# Substitutions in a minibinder against a BYS1 domain protein

The target is a BYS1 domain protein from leotiomyceta.

Target sequence: MHITTTLLTTASALLILPTLTAAAAGNAVVTNNCNTPIYLWSVGGSVGPRQTIAPGASYTEALHYDPASGGVALKITKTPDGLYDGSPQLNYAYTLDGAKTWYDLSSVFGDAFAGSVLSVKPSDTSCAKICWPNGVNPGGSQVKTCQAGSSEVLTVCAAAC

Starting binder sequence: MITVRVKSREGAILLEQFLKENNIPYEKEKEGKSTYFYIEESEERRELLKMFKRIRHLTAGDGMEIR

Modelled complex:
Amino acid sequence: MHITTTLLTTASALLILPTLTAAAAGNAVVTNNCNTPIYLWSVGGSVGPRQTIAPGASYTEALHYDPASGGVALKITKTPDGLYDGSPQLNYAYTLDGAKTWYDLSSVFGDAFAGSVLSVKPSDTSCAKICWPNGVNPGGSQVKTCQAGSSEVLTVCAAAC
Amino acid sequence: MITVRVKSREGAILLEQFLKENNIPYEKEKEGKSTYFYIEESEERRELLKMFKRIRHLTAGDGMEIR
């Protein structure tokens, strides 16, 4: 008389249903394809620390809404003190507005990247690019929108839009 | 008539660029430390100006007022 006890291992299949969380906001990215460093300040309600972006490097921050200013400008120059010395500034601006991100490219005090390509490419390829094929404002609206989960990538000295 | 008062040099440069980008005619007047922009009334133009204020950051204390 042999009673074979079959051990039923109850594998609790924890069905990890993917939690339907709202997609996290994307990133604002600045990629330096130039042969020299560029300098960046993240400016909202306050001025962030200077970032030095070496040739081939990138700067990244999460897209967000800044309640003090309403938006963020990534102010970019070719001189180390360029935010304060009157140098030409490239302004890569964004704001997060619920399910949408708004992004924009402008320049002030001159055109820091004249003669080179500037591109802003959404990771969501259904959204509009910004393309400055000569590093100067080509005319028309420069403000674009995309879904909040898209990252928005500015490349300075880009090979192409 | 939409009147926009801008207190900073940078803000005035950026607003003028924005208006030109969007083919919005304007008159510009400097008075004291402020620059005033006068724009023909329309709800579409008011929405664009509110968008400008949100997206093209002005430094703290450099007020932009849409009247």

All structures and binding effects described here are computed, not measured, and may be mistaken.

## Q17V and M51R

Each design modifies the best sequence so far, called the template, which is initially the starting binder. Here the substitutions replace binder Gln17, which hydrogen-bonds to the backbone of target Ser107, and Met51, which rests against target Trp102 and Val143.

The modelled interaction becomes much weaker, and no reliable binding arrangement emerges. Valine's side chain cannot form the hydrogen bond, and arginine brings charge to a nonpolar patch, so either could be responsible.

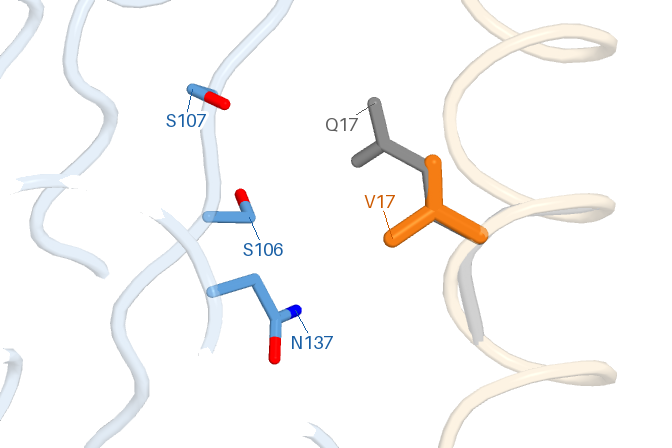
Q17V, laid onto the template's pose near target Ser106, Ser107 and Asn137, with the old side chain gray, the new one orange and target residues blue. Each close-up shows one of several predicted models, with close polar atoms joined by dashes; some don't hold up in repeat predictions, and the text doesn't count them.

## I13V and N22D

Binder Ile13 lies against target Val108 and Phe109, while Asn22 only grazes target Ser141. The calculation disfavors replacing them with valine and aspartate.

Val13 keeps Val108 but loses Phe109, Asp22 still grazes Ser141, and binder Glu21 loses contact with target Gln142. Valine is one carbon smaller than isoleucine, and poorer coverage of the hydrophobic pair is a plausible cost.

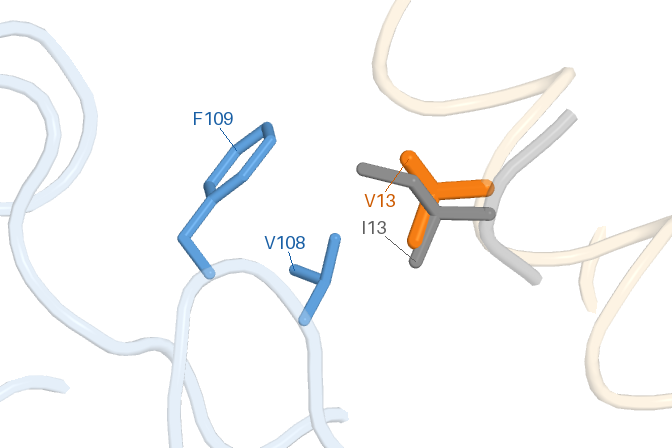
I13V beside target Val108 and Phe109.

## L14Q and M51F

Glutamine replaces binder Leu14, which lightly contacts target Asn91 and Ser106 through Val108. Phenylalanine takes the place of Met51 against target Trp102 and Val143.

This design is strongly disfavored, and its placement on the target is uncertain. A rigid ring may fit poorly where flexible methionine sits, although the added polarity at position 14 could contribute.

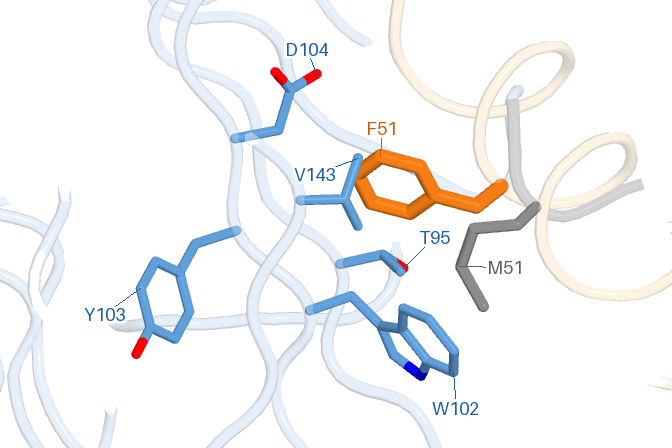
M51F among target Thr95, Trp102, Tyr103, Asp104 and Val143.

## L14Q and H57Y

The same substitution of Leu14, at the edge of target Ser106 through Val108, now accompanies a change to binder His57, which has no persistent target contact. The result is a weaker modelled interaction.

Gln14 hydrogen-bonds to target Ser106 and leans on Val108, while Tyr57 finds no steady partner. The new bond may not repay the cost of removing water from an amide. The milder loss than in the previous design also casts suspicion on Phe51.

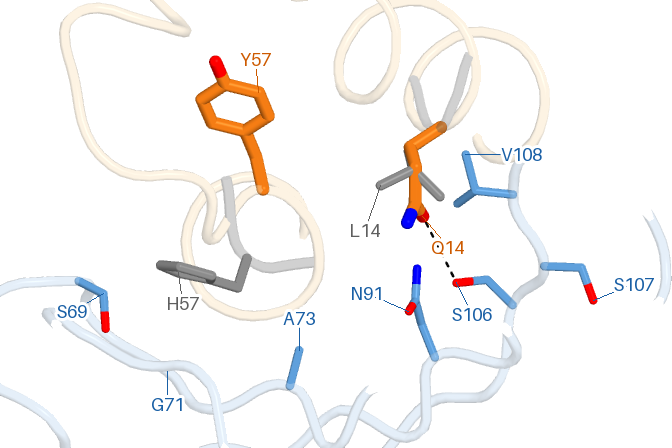
L14Q and H57Y with target Ser69, Gly71, Ala73, Asn91 and Ser106 through Val108.

## E21Q, R54K and R56A

Three charged binder residues change together. Glu21 hydrogen-bonds to target Asn137 and contacts Gln142, Arg54 forms a salt bridge with target Asp97, and Arg56 forms another with target Asp104 while touching Ser106.

The modelled interaction weakens. Gln21 keeps the Asn137 bond and adds a backbone hydrogen bond with target Gly140, Lys54 still pairs with Asp97, and binder His57 reaches target Ser69. Ala56, however, has no lasting contact, making the lost Asp104 salt bridge the likeliest cause.

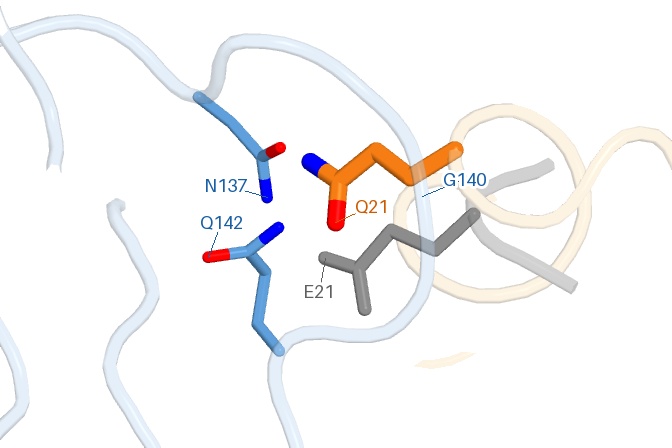
E21Q near target Asn137, Gly140 and Gln142.

## E10Y and M51L

Tyrosine replaces binder Glu10, which forms a salt bridge with target Lys75 and lies along Val108 and Phe109. Leucine replaces Met51 beside target Trp102 and Val143.

The pair is disfavored by the calculation, which gives no dependable structure for the complex. Loss of the charge pairing with Lys75 is a reasonable explanation, but leucine's effect cannot be separated from it.

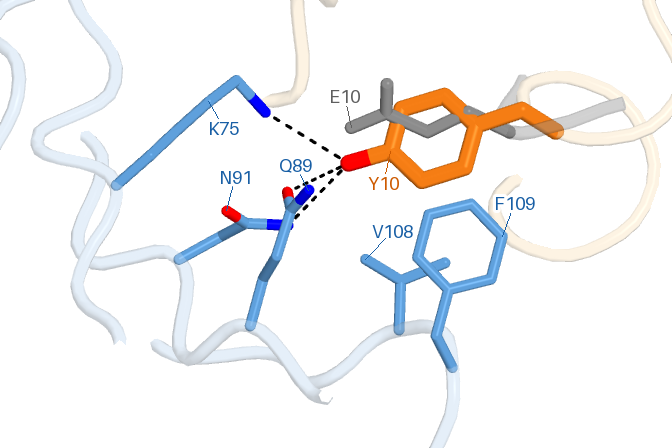
E10Y with target Lys75, Gln89, Asn91, Val108 and Phe109.

## Q17Y, R56E and H57S

These substitutions alter binder Gln17, bonded to the backbone of target Ser107, Arg56, paired with target Asp104, and the unengaged His57.

A much weaker modelled interaction follows, without a well-defined pose. Glutamate at position 56 would face a like charge on Asp104, and tyrosine is unlikely to reproduce glutamine's bonding geometry, so both binder helices may lose an anchor.

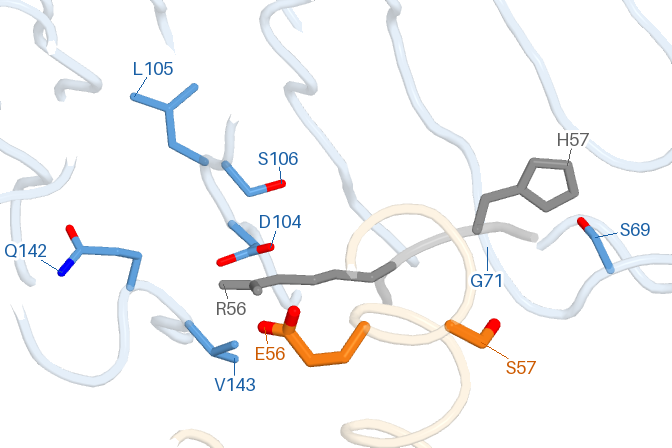
R56E and H57S with nearby target residues, including Ser69, Gly71, Asp104 and Ser106.

## E21L and H57V

Hydrophobic side chains replace binder Glu21, the partner of target Asn137 and Gln142, and His57, which has no regular partner. The calculation disfavors the combination.

Leu21 touches target Asn137 and Gly139 without a hydrogen bond. Val57 settles against target Val43, Gly71, Val72 and Ala73, while binder Arg56 loses contact with target Ser106. The added nonpolar contact apparently fails to offset these losses.

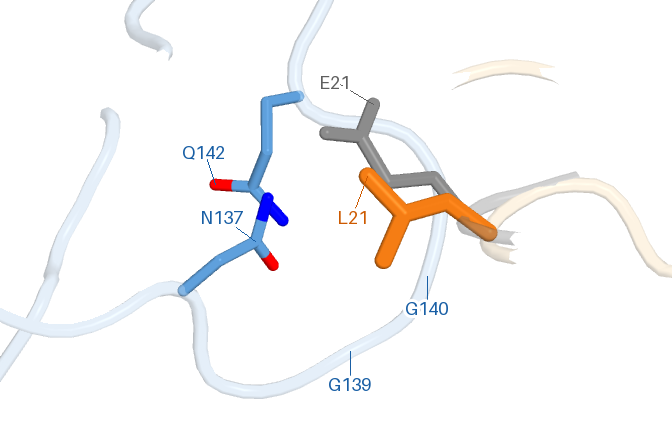
E21L beside target Asn137, Gly139, Gly140 and Gln142.

## E10F and M51Q

Binder Glu10, the salt-bridge partner of target Lys75, becomes phenylalanine, and Met51, on target Trp102 and Val143, becomes glutamine.

The modelled interaction is far weaker, and the new contacts cannot be assigned with confidence. The design probably suffers from removing a complementary charge, from placing a polar amide on a hydrophobic surface, or from both.

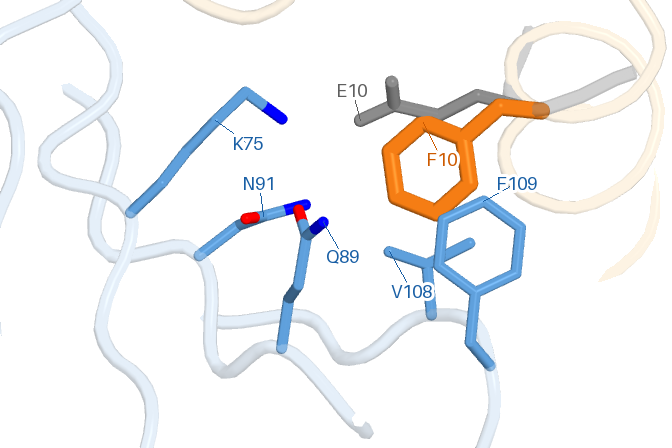
E10F, superimposed on the template's pose, with target Lys75, Gln89, Asn91, Val108 and Phe109.

## R9Q and F18D

This design changes binder Arg9, which rests on target Phe109, and Phe18, which just brushes target Val143. It is heavily disfavored, and the binder has no clear predicted position.

Phe18 offers little direct contact, so the interface explains little of this. Exchanging a large aromatic residue for aspartate, a charged and poor helix former, might instead destabilize the binder itself.

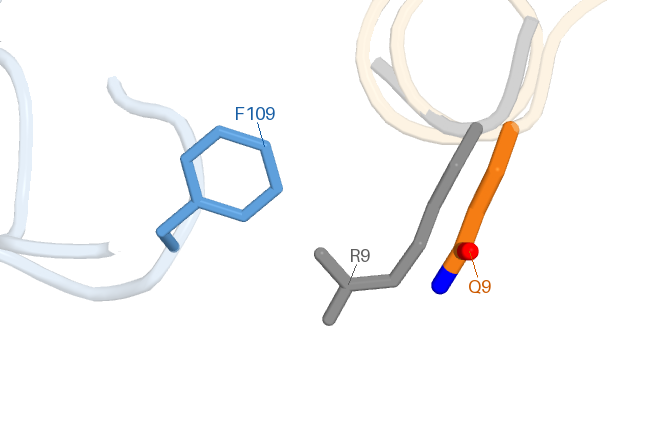
R9Q next to target Phe109.

## Q17Y and E21Q

Both substitutions affect hydrogen-bonding residues of the binder's first helix: Gln17 bonds to the backbone of target Ser107, and Glu21 to target Asn137.

The modelled interaction weakens sharply, leaving no trustworthy pose. Since Gln21 retains the Asn137 bond in an earlier design, Tyr17 is the stronger suspect. Every design lacking Gln17 fares very poorly, although none changes it alone.

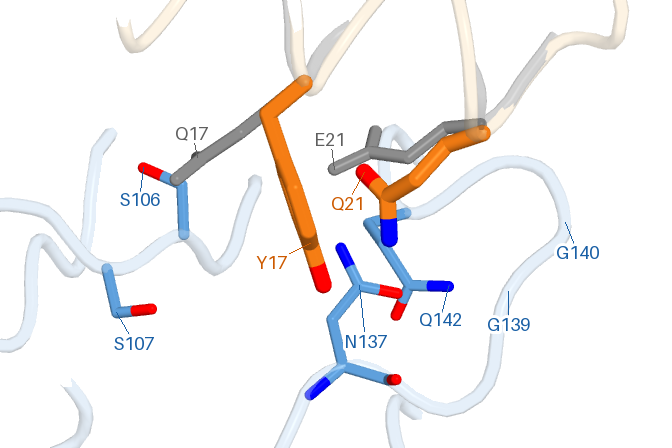
E21Q and Q17Y, overlaid on the template's pose, with target Ser106, Ser107, Asn137, Gly139, Gly140 and Gln142.

## E21M, K53S and R56G

In the template, Glu21 bonds to target Asn137, Lys53 skims target Ser69, and Arg56 pairs with target Asp104. Replacing all three is disfavored by the calculation.

Met21 contacts Asn137 and makes a backbone hydrogen bond with target Gly140, and binder Asn22 gains a bond to target Ser141. Ser53 still skims Ser69, and Gly56 only grazes target Gly71 through Ala73. The missing Asp104 salt bridge and Asn137 hydrogen bond probably outweigh the gains, and glycine may loosen the helix.

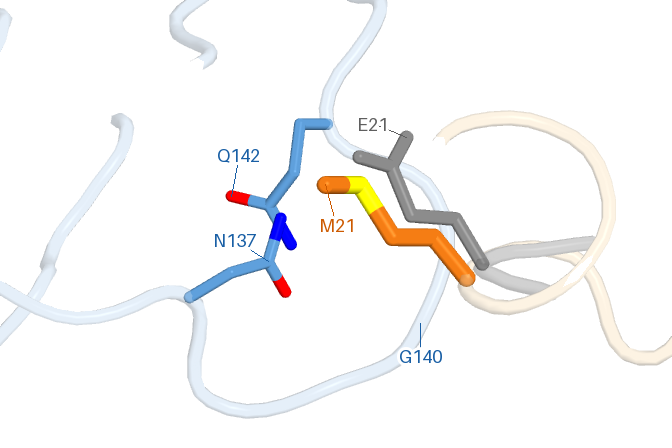
E21M near target Asn137, Gly140 and Gln142.

## E21L and A60L

Leucine replaces both binder Glu21, which engages target Asn137 and Gln142, and Ala60, a loop residue without sustained target contact.

The calculation strongly disfavors this design and cannot place it reliably. Leu21 again lacks a polar group for Asn137. The larger loss than with E21L and H57V could reflect either the presence of Leu60 or the absence of Val57.

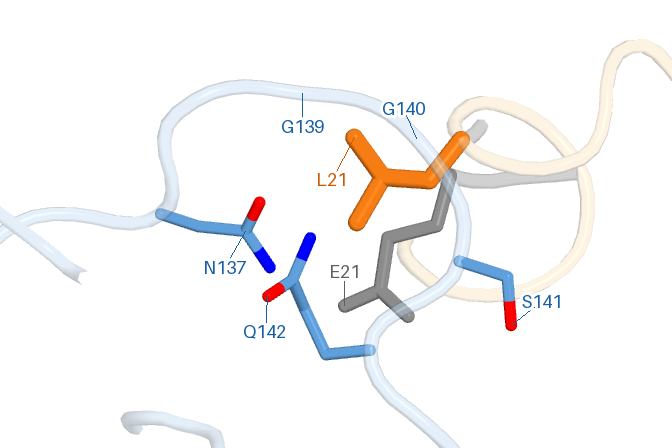
E21L with target Asn137 and Gly139 through Gln142.

## L58M and A60K

Two binder loop residues, Leu58 and Ala60, become methionine and lysine. Neither of the old side chains touches the target consistently.

The modelled interaction gets stronger, and this design becomes the template. Met58 lightly contacts target Lys75, and Lys60 lies against target Tyr84, although binder Glu21 loses its contact with target Gln142. Longer, flexible side chains may let the loop extend the interface, but neither substitution can be credited separately.

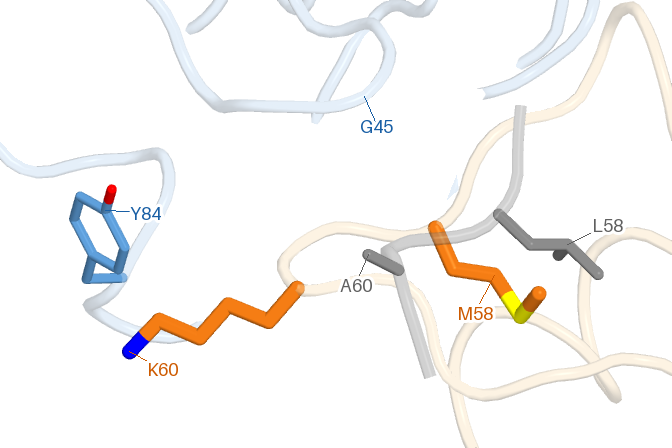
L58M and A60K with target Gly45 and Tyr84.

## R9E and R54K

On the new template, glutamate replaces Arg9, which contacts target Phe109, and lysine replaces Arg54, which pairs with target Asp97. Together they weaken the modelled interaction.

Glu9 stays on Phe109, whereas Lys54 touches target Gly70 and forms no salt bridge. That lost pairing may explain the result. Lysine does reach Asp97 in an earlier design, so its position seems to depend on the surrounding sequence.

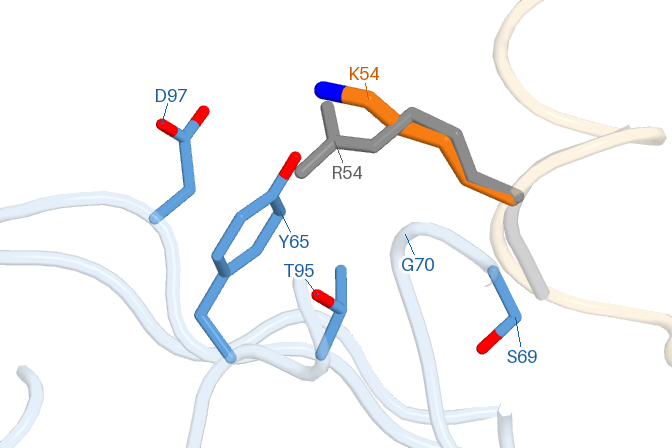
R54K among target Tyr65, Ser69, Gly70, Thr95 and Asp97.

## E10I and I13V

Binder Glu10 and Ile13 both cover target Val108 and Phe109, and Glu10 also pairs with target Lys75. With isoleucine and valine in their places, the modelled interaction is much weaker.

No convincing pose remains. Losing the salt bridge while shortening a hydrophobic neighbor probably undermines the same patch in two ways.

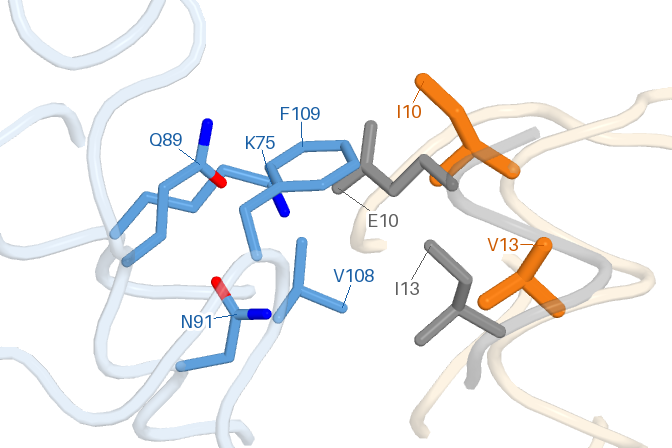
E10I and I13V with target Lys75, Gln89, Asn91, Val108 and Phe109.

## M51I, R54K and H57Y

All three substitutions lie in the binder's second helix. In the current template, Met51 contacts only target Trp102, Arg54 pairs with target Asp97, and His57 has no stable contact.

The calculation favors this design, and all three are carried into the template. Ile51 meets both Trp102 and target Val143, while Lys54 keeps the Asp97 salt bridge and also lies against Trp102. Tyr57 remains unengaged, and binder Glu21 gains a backbone hydrogen bond with target Gly140. Closer packing around Trp102 is a plausible joint effect, especially as R54K and H57Y each also occur in disfavored designs.

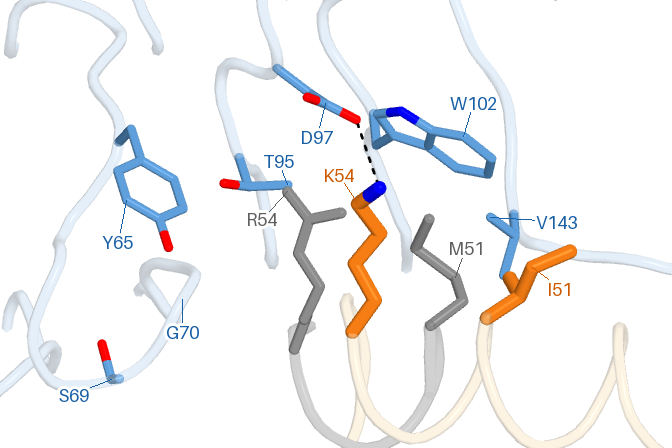
R54K and M51I with surrounding target residues, including Thr95, Asp97, Trp102 and Val143.

## R9E, E31R and E43D

Of the binder residues changed here, only Arg9 regularly touches the target, at Phe109. Glu31 sits in the binder's second strand and Glu43 in its second helix.

The modelled interaction is essentially unchanged, so the template is retained. Glu9 has no steady contact, and binder Lys54 loses its packing against target Asp97 but not the salt bridge. The contact from position 9 thus appears dispensable in this background.

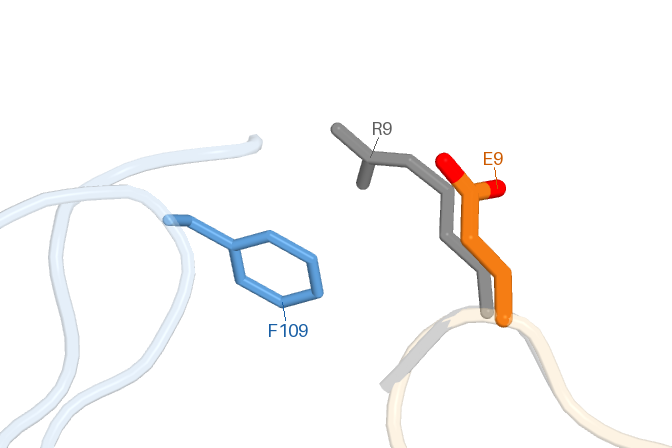
R9E beside target Phe109.

## R45H and K53R

Histidine and arginine replace Arg45 and Lys53 in the binder's second helix, where neither maintains a target contact. The modelled interaction strengthens, and both substitutions are kept.

The new residues also lack steady contacts, while binder Glu21 shifts its packing from target Gly140 to Asn137. These contacts do not clearly explain the gain.

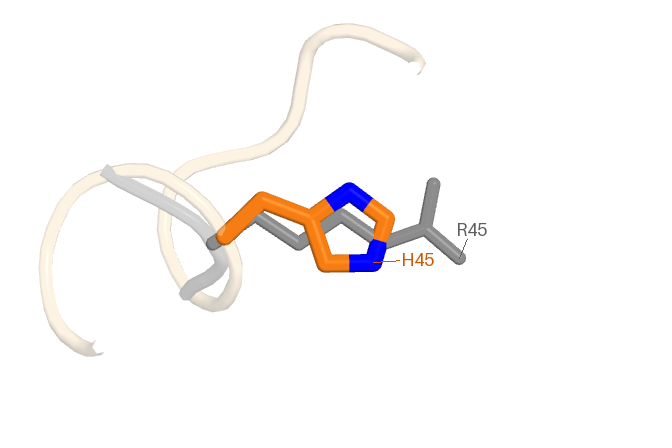
R45H, with no target residue close enough to be drawn.

## The final design and what the target favors

The best design carries R45H, M51I, K53R, R54K, H57Y, L58M and A60K. Its modelled interaction is much stronger than that of the starting binder, and its interface is predicted with confidence.

Final binder sequence: MITVRVKSREGAILLEQFLKENNIPYEKEKEGKSTYFYIEESEEHRELLKIFRKIRYMTKGDGMEIR

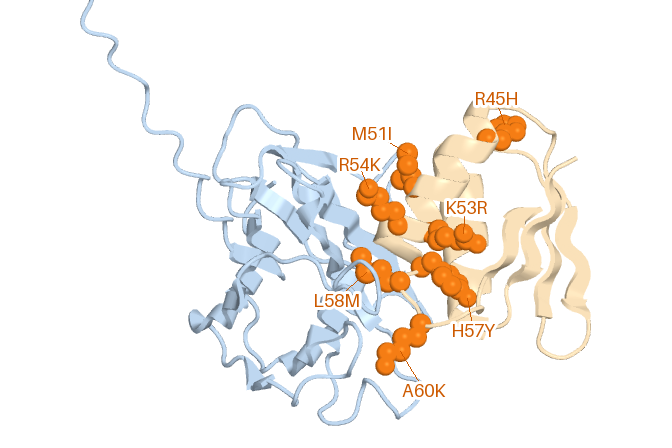
The final complex, with the target pale blue, the binder pale orange and side chains that differ from the start as orange spheres.

On the binder's first helix, the predictions favor keeping specific polar partners around a hydrophobic contact. Glu10 pairs with target Lys75 and hydrogen-bonds to Asn91, and it joins binder Ile13 in covering target Val108 and Phe109. Binder Gln17 supplies an amide for the backbone of target Ser107, and Glu21 bonds to target Asn137 and Gly140. Hydrophobic residues seem preferable at binder positions 14 and 18, whereas position 9 appears more tolerant.

On the second helix, they favor aliphatic side chains alongside positive charges. Binder Ile51 and Ile55 cover target Trp102 and Val143, with Ile55, which is never varied, also lying along target Ala93 through Thr95. Binder Lys54 and Arg56 pair with target Asp97 and Asp104, respectively. Long, flexible side chains suit the following loop: in the final model, Met58 rests on target Gly71, Val72 and Ala93, and Lys60 bonds to the backbone of target Gly45.

The predictions disfavor designs that remove the charge at binder position 10, remove or reverse it at 56, replace Gln17, shorten Ile13, make position 21 nonpolar, or put a charged, polar or aromatic residue at 51. Because substitutions are always tested in combination, these preferences remain inferences. Overall, the calculation favors adding contact in ways that preserve the existing salt bridges and hydrogen bonds.